The target is a bacterial MerR family transcriptional regulator.

Target sequence: MANTHKGKPLFMISVVSEMLDIHPQTLRLYEREGLIVPSRTEGNTRLYSEEDIERLRTILSLTRDLGVNLAGVEVILSMRDKMEQMQRVMMEMMNYIQSHMAREAENAKTNSGSSLVRASKGDLVKAED

Starting antibody Fv, with heavy and light chains each numbered sequentially: VH: EVQLVQSGAEVKKPGESLKISCKGSGYTLTNNDIGWVRQMPGKGLEWMGIIEPNLSLIRYSPSFQGQVTISADKSITTAYLQWSSLKASDTAMYYCARDGGRIPMLYWGQGTLVTVSS VL: DIVMTQTPLSSPVTLGQPASISCRSSQSLLDSEGETYLSWLQQRPGQPPRLLIYDVSKRASGVPDRFSGSGAGTDFTLKISRVEAEDVGVYYCMQATGDTHTFGGGTKVEIK

Folding the sequences together gives this model.
Amino acid sequence: MANTHKGKPLFMISVVSEMLDIHPQTLRLYEREGLIVPSRTEGNTRLYSEEDIERLRTILSLTRDLGVNLAGVEVILSMRDKMEQMQRVMMEMMNYIQSHMAREAENAKTNSGSSLVRASKGDLVKAED
Amino acid sequence: EVQLVQSGAEVKKPGESLKISCKGSGYTLTNNDIGWVRQMPGKGLEWMGIIEPNLSLIRYSPSFQGQVTISADKSITTAYLQWSSLKASDTAMYYCARDGGRIPMLYWGQGTLVTVSS
Amino acid sequence: DIVMTQTPLSSPVTLGQPASISCRSSQSLLDSEGETYLSWLQQRPGQPPRLLIYDVSKRASGVPDRFSGSGAGTDFTLKISRVEAEDVGVYYCMQATGDTHTFGGGTKVEIK
Repeated sequence: MANTHKGKPLFMISVVSEMLDIHPQTLRLYEREGLIVPSRTEGNTRLYSEEDIERLRTILSLTRDLGVNLAGVEVILSMRDKMEQMQRVMMEMMNYIQSHMAREAENAKTNSGSSLVRASKGDLVKAED
Repeated sequence: EVQLVQSGAEVKKPGESLKISCKGSGYTLTNNDIGWVRQMPGKGLEWMGIIEPNLSLIRYSPSFQGQVTISADKSITTAYLQWSSLKASDTAMYYCARDGGRIPMLYWGQGTLVTVSS
Repeated sequence: DIVMTQTPLSSPVTLGQPASISCRSSQSLLDSEGETYLSWLQQRPGQPPRLLIYDVSKRASGVPDRFSGSGAGTDFTLKISRVEAEDVGVYYCMQATGDTHTFGGGTKVEIK
């Protein structure tokens, strides 16, 4: 899921520090380097999403397990961000196509009087059923 | 068990270079920052700087910026403190410590005594 | 840099009596997340420093409960409820709230 923030829990820096055994100042250093961008409350308190935590685990895996340097991590994360953006665009295009196909199914029902396609009409997801 | 083992005592002359080491062992050190602390004879503790060893991200105390070089080799879990040209005023005990993780300063090296005299 | 000022410089104490050490920072150690990263260290003669207290008031593993920390903002205190012979040494506060870390000047505790 490219966008996972809807109703999901958010974590304070102290909780993330405990989870990953990383001092909060190291997490802030990672943010200053552009490796992680947590959200903020109105009071400027950092909140980390599950996606942010997974990104941090990826950074730790690349550096610790694979020996990747900072430049390599930046490239890998940038490519991952671009792939996620492409996935979002593809999802938008698929939603548009499904909306168009639903309109065509309604038009075909209206024009032909045949209802054999009716089962797919209300939702193209329903159509593939 | 987590341990920080520092290189042995050094006796040097002014103008010589030196690189001392702090080798970590145990399962938590590869993700934790290593700090360096100076203690001049009969004096208190002075924080010199810290390295995040995975990405080699370094922060120095303003008093030590440009005076020493901090580095690490994460493949052997070792941090380094280096001088290009020692001065007599560099005579001190040098400690490394885990200065990161959830509980900073929990693990300390045994210290490396550096003596700089003509 | 955040300056840490300790008082007193020396604290001679009768065995079994309490000792109190003060640490004051040049600016608040309360960060934007509501956390304070203030530690207390003990250095016995001839030994490396040892962590006693972290996060203002939490005792590190193996530290006797006669040691307690308190404070907020700019003012912090380490208390030893009943000083024992093994408590002789120099005590340092340390802040890790800032980007660079700093120690206090130290307080020598000795038995009079």

All structures and binding outcomes here come from computation, not from experiment.

## Variant 1: heavy position 100

Heavy G100A, in CDR-H3, makes the modelled interaction stronger. Heavy Gly100 only grazes target His23, and the alanine has no steady partner, so direct contact does not explain the gain. Alanine may instead restrict the loop's flexibility.

Elsewhere, heavy Arg59 now rests against target Leu29, and light Tyr37 and Ala96 engage target Gln25, while heavy Arg98 and Arg102 lose their salt bridges. This variant becomes the incumbent, the design on which further swaps are made.

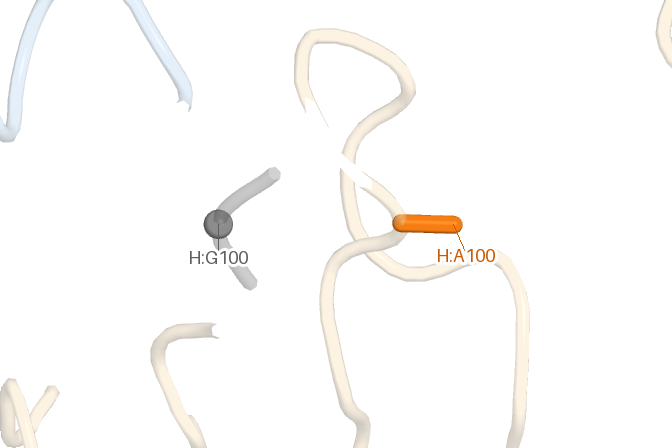
Heavy G100A, with the old binder laid onto the new pose, the old side chain gray and the new orange; target residues, blue in close-ups, are too distant to appear. Only one of the repeated predictions is pictured each time, with dashes for its possible hydrogen bonds; the discussion ignores those that don't recur across predictions.

## Variant 2: CDR-H3 and CDR-L1

With heavy D99N and P104L plus light E33D and E35M, the modelled interaction strengthens. Heavy Leu104 packs against target His23, which the proline only brushed. Light Glu33 formed salt bridges with target Arg28 and Arg46; the shorter aspartate lies against target Met12, Ile13 and Ser14 instead.

Heavy position 99 and light position 35 stay marginal. The new packing plausibly helps, though no swap is isolated. All four pass into the new incumbent.

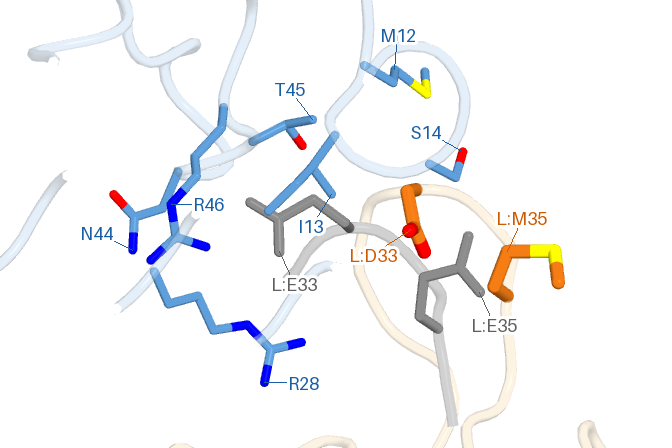
Light E33D and E35M, with target Met12, Ile13, Ser14, Arg28 and Arg46.

## Variant 3: aromatic side chains

Heavy D33F and R102Y with light D31Y and D33F leave the modelled interaction far weaker, and no reliable pose emerges. In the incumbent, heavy Asp33 hydrogen-bonds to target Thr26, heavy Arg102 pairs with target Glu18, and light Asp31 pairs with target Arg28. Bulky, uncharged rings probably suit these polar sites poorly.

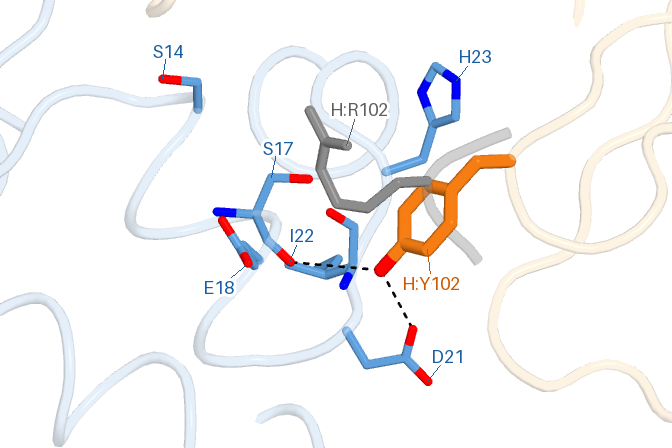
Heavy R102Y, with target Ser17, Glu18 and Asp21.

## Variant 4: CDR-H2 and the light chain

The modelled interaction weakens under heavy L55V and I58N with light D31E and A96E. Heavy Val55 still touches target Thr63 and Leu70 but misses Asn69, and light Glu31 loses the aspartate's salt bridge to target Arg28.

Light Glu96 hydrogen-bonds to target His23, while heavy Gly101 loses its backbone bond to that residue. The gains, including a backbone bond from heavy Asn58 to target Arg32, apparently fail to cover the losses. The incumbent stays.

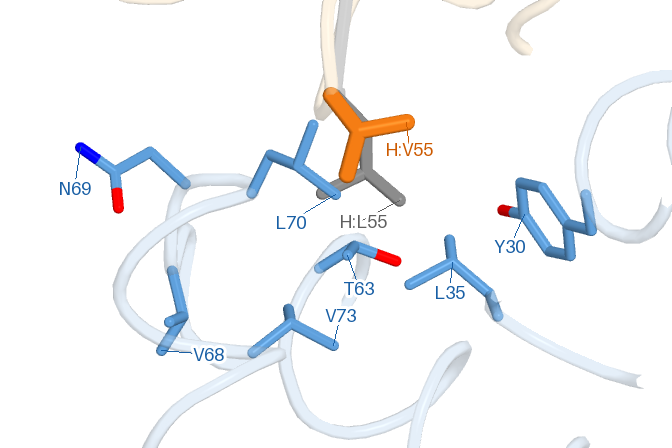
Heavy L55V, with target Thr63, Asn69 and Leu70.

## Variant 5: charges in CDR-L3

Light T97K and G98E leave the modelled interaction about the same. Both positions give up backbone hydrogen bonds to target Arg28, whose salt bridge passes from light Asp31 to light Asp99. That new pairing may offset some of the loss. Neither swap is kept.

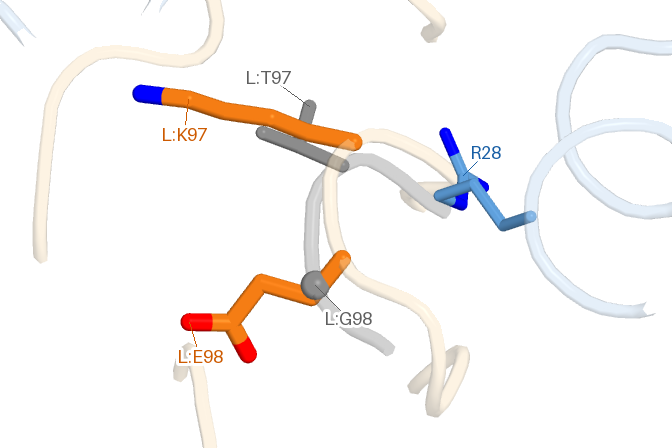
Light T97K and G98E, with target Arg28.

## Variant 6: CDR-H2, CDR-H3 and CDR-L3

Combining heavy I58Q, R102H and L104I with light T97W greatly weakens the modelled interaction. The complex cannot be placed with confidence, so only the old contacts offer clues. Histidine is shorter than arginine and mostly neutral, making it an unlikely substitute in the salt bridge from heavy Arg102 to target Glu18. The other swaps may also contribute.

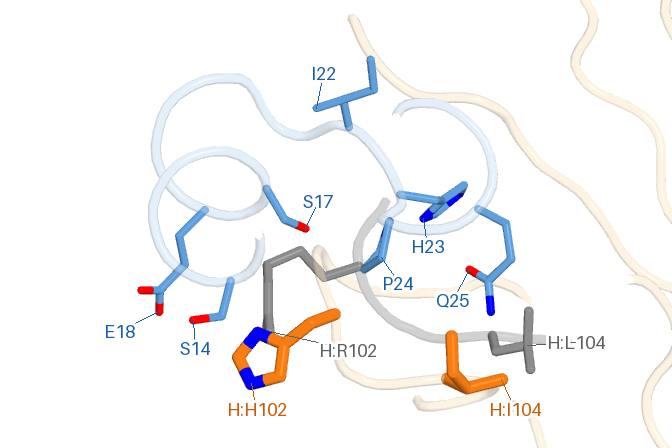
Heavy R102H and L104I, with target Ser17, Glu18 and His23.

## Variant 7: heavy position 58

After heavy I58T, the modelled interaction is essentially unchanged. Isoleucine and threonine alike only skim target Leu29 and Arg32, suggesting that this side chain matters little. Light Gly98 loses its backbone bond to target Arg28 at no evident cost. The incumbent keeps its isoleucine.

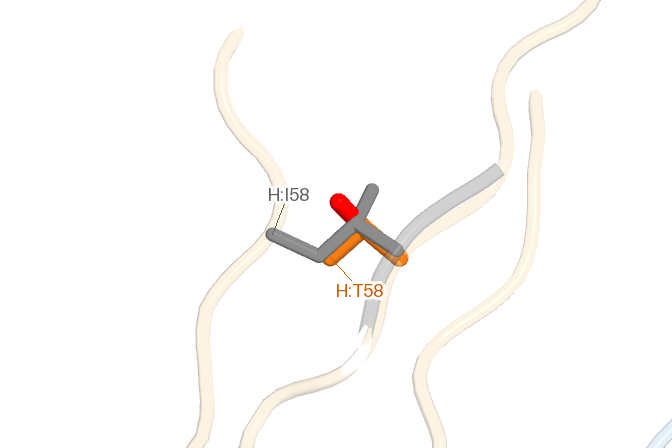
Heavy I58T, with no target residue near enough to draw.

## Variant 8: heavy position 57

Heavy L57K makes the modelled interaction weaker. The leucine sits against target Leu29, Tyr30 and Glu33. Lysine gains a salt bridge to target Glu33 but loses Tyr30, and nearby heavy Leu55 loses target Thr63.

This lone swap suggests that hydrophobic packing is worth more here than a charge pair, whose partners must shed water to meet. The leucine stays.

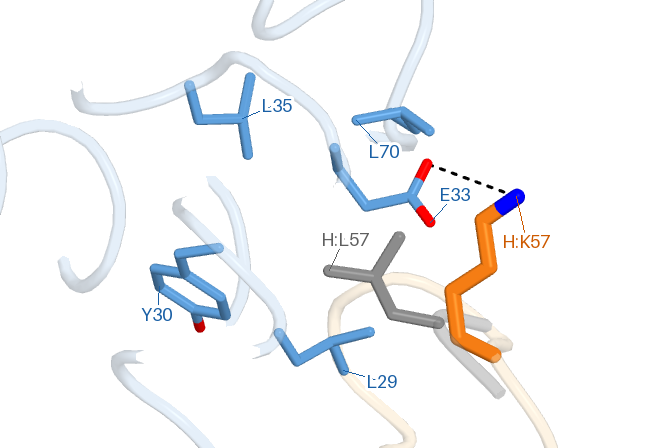
Heavy L57K, with target Leu29, Tyr30 and Glu33.

## Variant 9: heavy 101 and light 33

Pairing heavy G101H with light D33L gives a much weaker modelled interaction, without a trustworthy pose. Heavy Gly101 bonds backbone to backbone with target His23, a close approach that a histidine side chain might obstruct. Leucine also removes the charge of light Asp33, beside target Met12, Ile13 and Ser14. Either swap, or both, could be responsible.

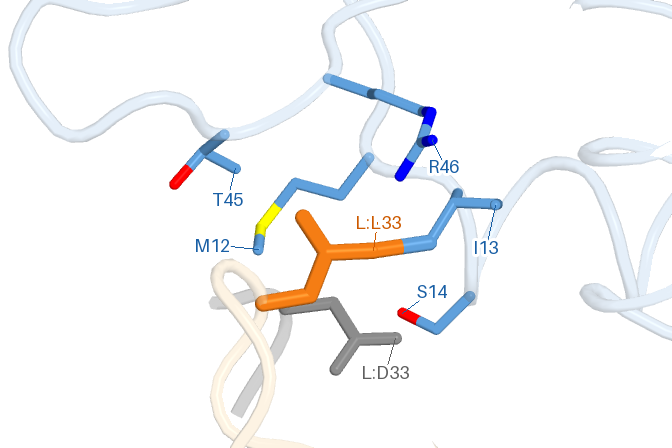
Light D33L, with target Met12, Ile13, Ser14 and Arg46.

## Variant 10: heavy 30 and 50

Heavy T30I and I50V together strengthen the modelled interaction. Heavy Val50, although smaller, packs against target Gln25, which the isoleucine hardly reached. Heavy Thr30 touched target Arg64, whereas its replacement has no lasting contact.

A better fit around target Gln25 is a reasonable inference, but the two effects cannot be separated. Both swaps enter the incumbent.

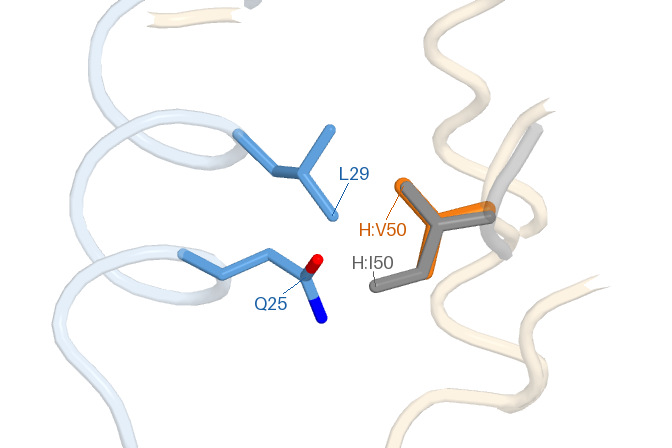
Heavy I50V, with target Gln25 and Leu29.

## Variant 11: smaller side chains in CDR-L1

With light M35S and Y37A, the modelled interaction gets weaker. Light position 35 remains at the fringe of target Ser14, but alanine cannot replace the contact between light Tyr37 and target Pro24. Aromatic rings pack well against proline, so this loss is a likely cause. Heavy Arg102 also shifts its salt bridge from target Glu18 to Asp21. Both swaps are dropped.

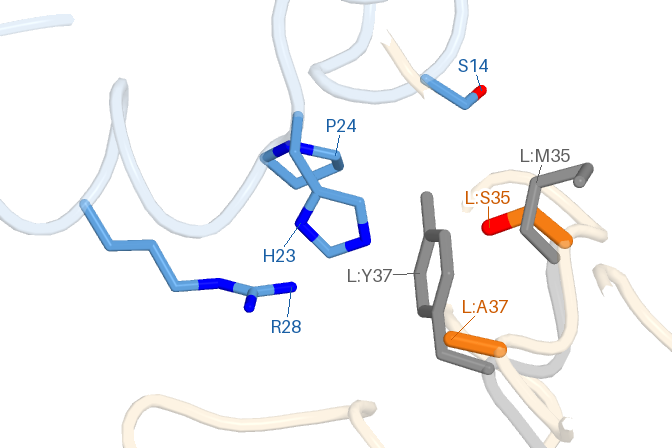
Light M35S and Y37A, with target Ser14, His23 and Pro24.

## Variant 12: CDR-H1, CDR-H3 and CDR-L3

Heavy N31G, D33Y and R102Y with light G98N weaken the modelled interaction sharply. Heavy Gly31 loses the backbone bond to target Arg64. Heavy Tyr33 leans on target Gln25 without the aspartate's hydrogen bonds to Gln25 and Thr26.

Heavy Tyr102 finds target Ser17, His23 and Pro24 but forfeits the Glu18 salt bridge, and light Asn98 loses the backbone bond to target Arg28. The new packing seems a poor exchange for these polar contacts.

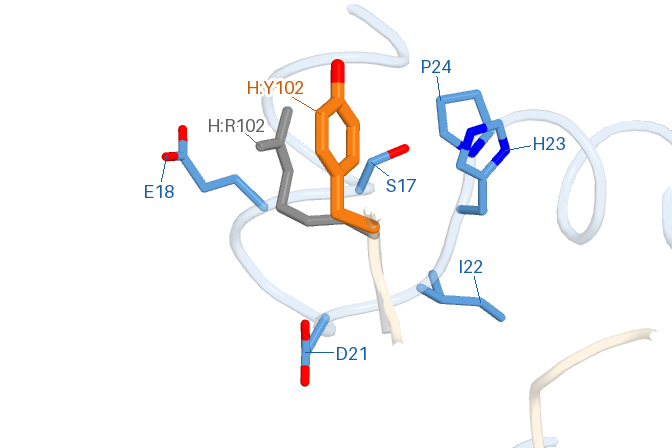
Heavy R102Y, with target Ser17, Glu18, His23 and Pro24.

## Variant 13: exchanging polarity

A far weaker modelled interaction follows heavy V50H and L104N with light S32L and D33L. No dependable pose shows the new contacts. The heavy swaps put polar groups where nonpolar side chains packed against target Gln25 and His23. The light swaps do the reverse, probably sacrificing hydrogen bonds to target Thr45 and the Ser14 backbone.

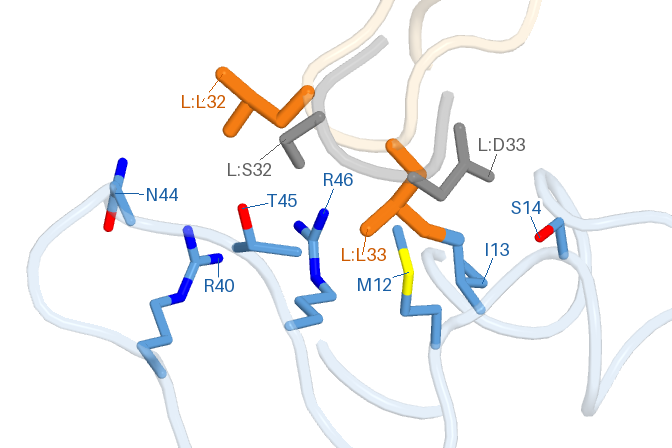
Light S32L and D33L, with target Met12, Ile13, Ser14 and Thr45.

## Variant 14: swaps across four loops

Heavy L55I and R102S with light D33R and H101G make the modelled interaction much weaker, and the pose is uncertain. Serine cannot reproduce the salt bridge from heavy Arg102 to target Glu18, and glycine removes the light His101 side chain that meets target Gln25. Reversing the charge of light Asp33, or reshaping heavy Leu55 beside target Leu70, may add to the cost.

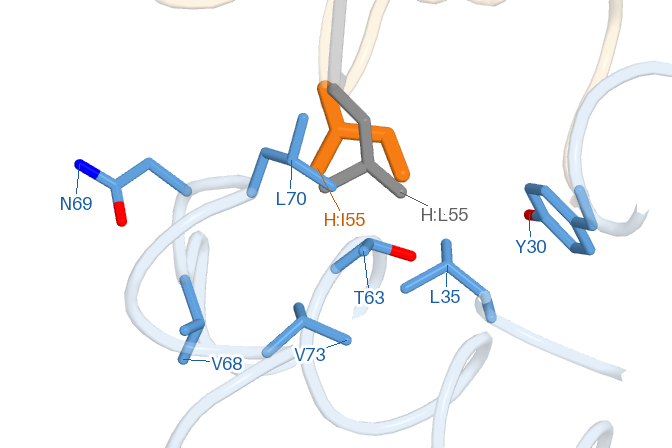
Heavy L55I, with target Thr63, Asn69 and Leu70.

## What the predictions favor

The best design is variant 10, whose modelled interaction is far stronger than the starting antibody's, with a moderately confident predicted interface. It carries heavy T30I, I50V, D99N, G100A and P104L, and light E33D and E35M.

Final sequences: VH: EVQLVQSGAEVKKPGESLKISCKGSGYTLINNDIGWVRQMPGKGLEWMGVIEPNLSLIRYSPSFQGQVTISADKSITTAYLQWSSLKASDTAMYYCARNAGRILMLYWGQGTLVTVSS VL: DIVMTQTPLSSPVTLGQPASISCRSSQSLLDSDGMTYLSWLQQRPGQPPRLLIYDVSKRASGVPDRFSGSGAGTDFTLKISRVEAEDVGVYYCMQATGDTHTFGGGTKVEIK

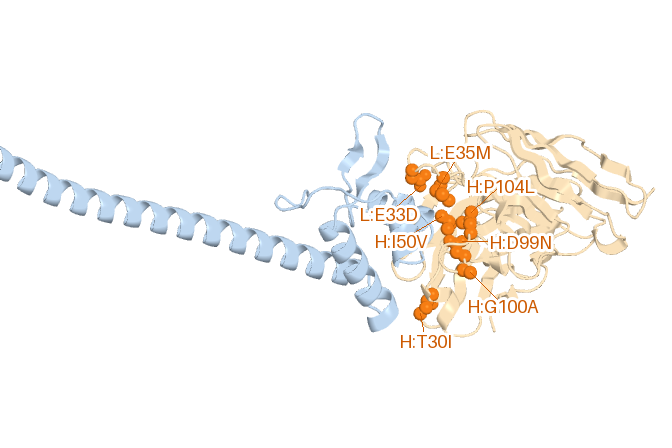
The final complex, with the target pale blue, the binder pale orange and side chains that differ from the start as orange spheres.

The predictions favor nonpolar packing on the target patch around Leu29, Tyr30, Thr63 and Leu70, supplied by heavy Leu55 and Leu57. They also favor alanine over glycine at heavy position 100. With less certainty, because the swaps are grouped, they prefer heavy Val50 against target Gln25, heavy Leu104 against target His23, and light Tyr37 against target Pro24.

The polar surface appears to want matched partners: positive heavy Arg102 for target Glu18, heavy Asp33 for target Gln25 and Thr26, and small polar light Ser32 and Asp33 for target Thr45 and Ser14. Heavy Gly101 adds a backbone bond to target His23.

Every variant replacing heavy Arg102 or light Asp33 is predicted to bind far more weakly, although neither is changed alone. The predictions therefore argue against replacing those residues, against trading polar contacts for hydrophobic or aromatic bulk, and against giving up the packing of heavy Leu57 for a salt bridge.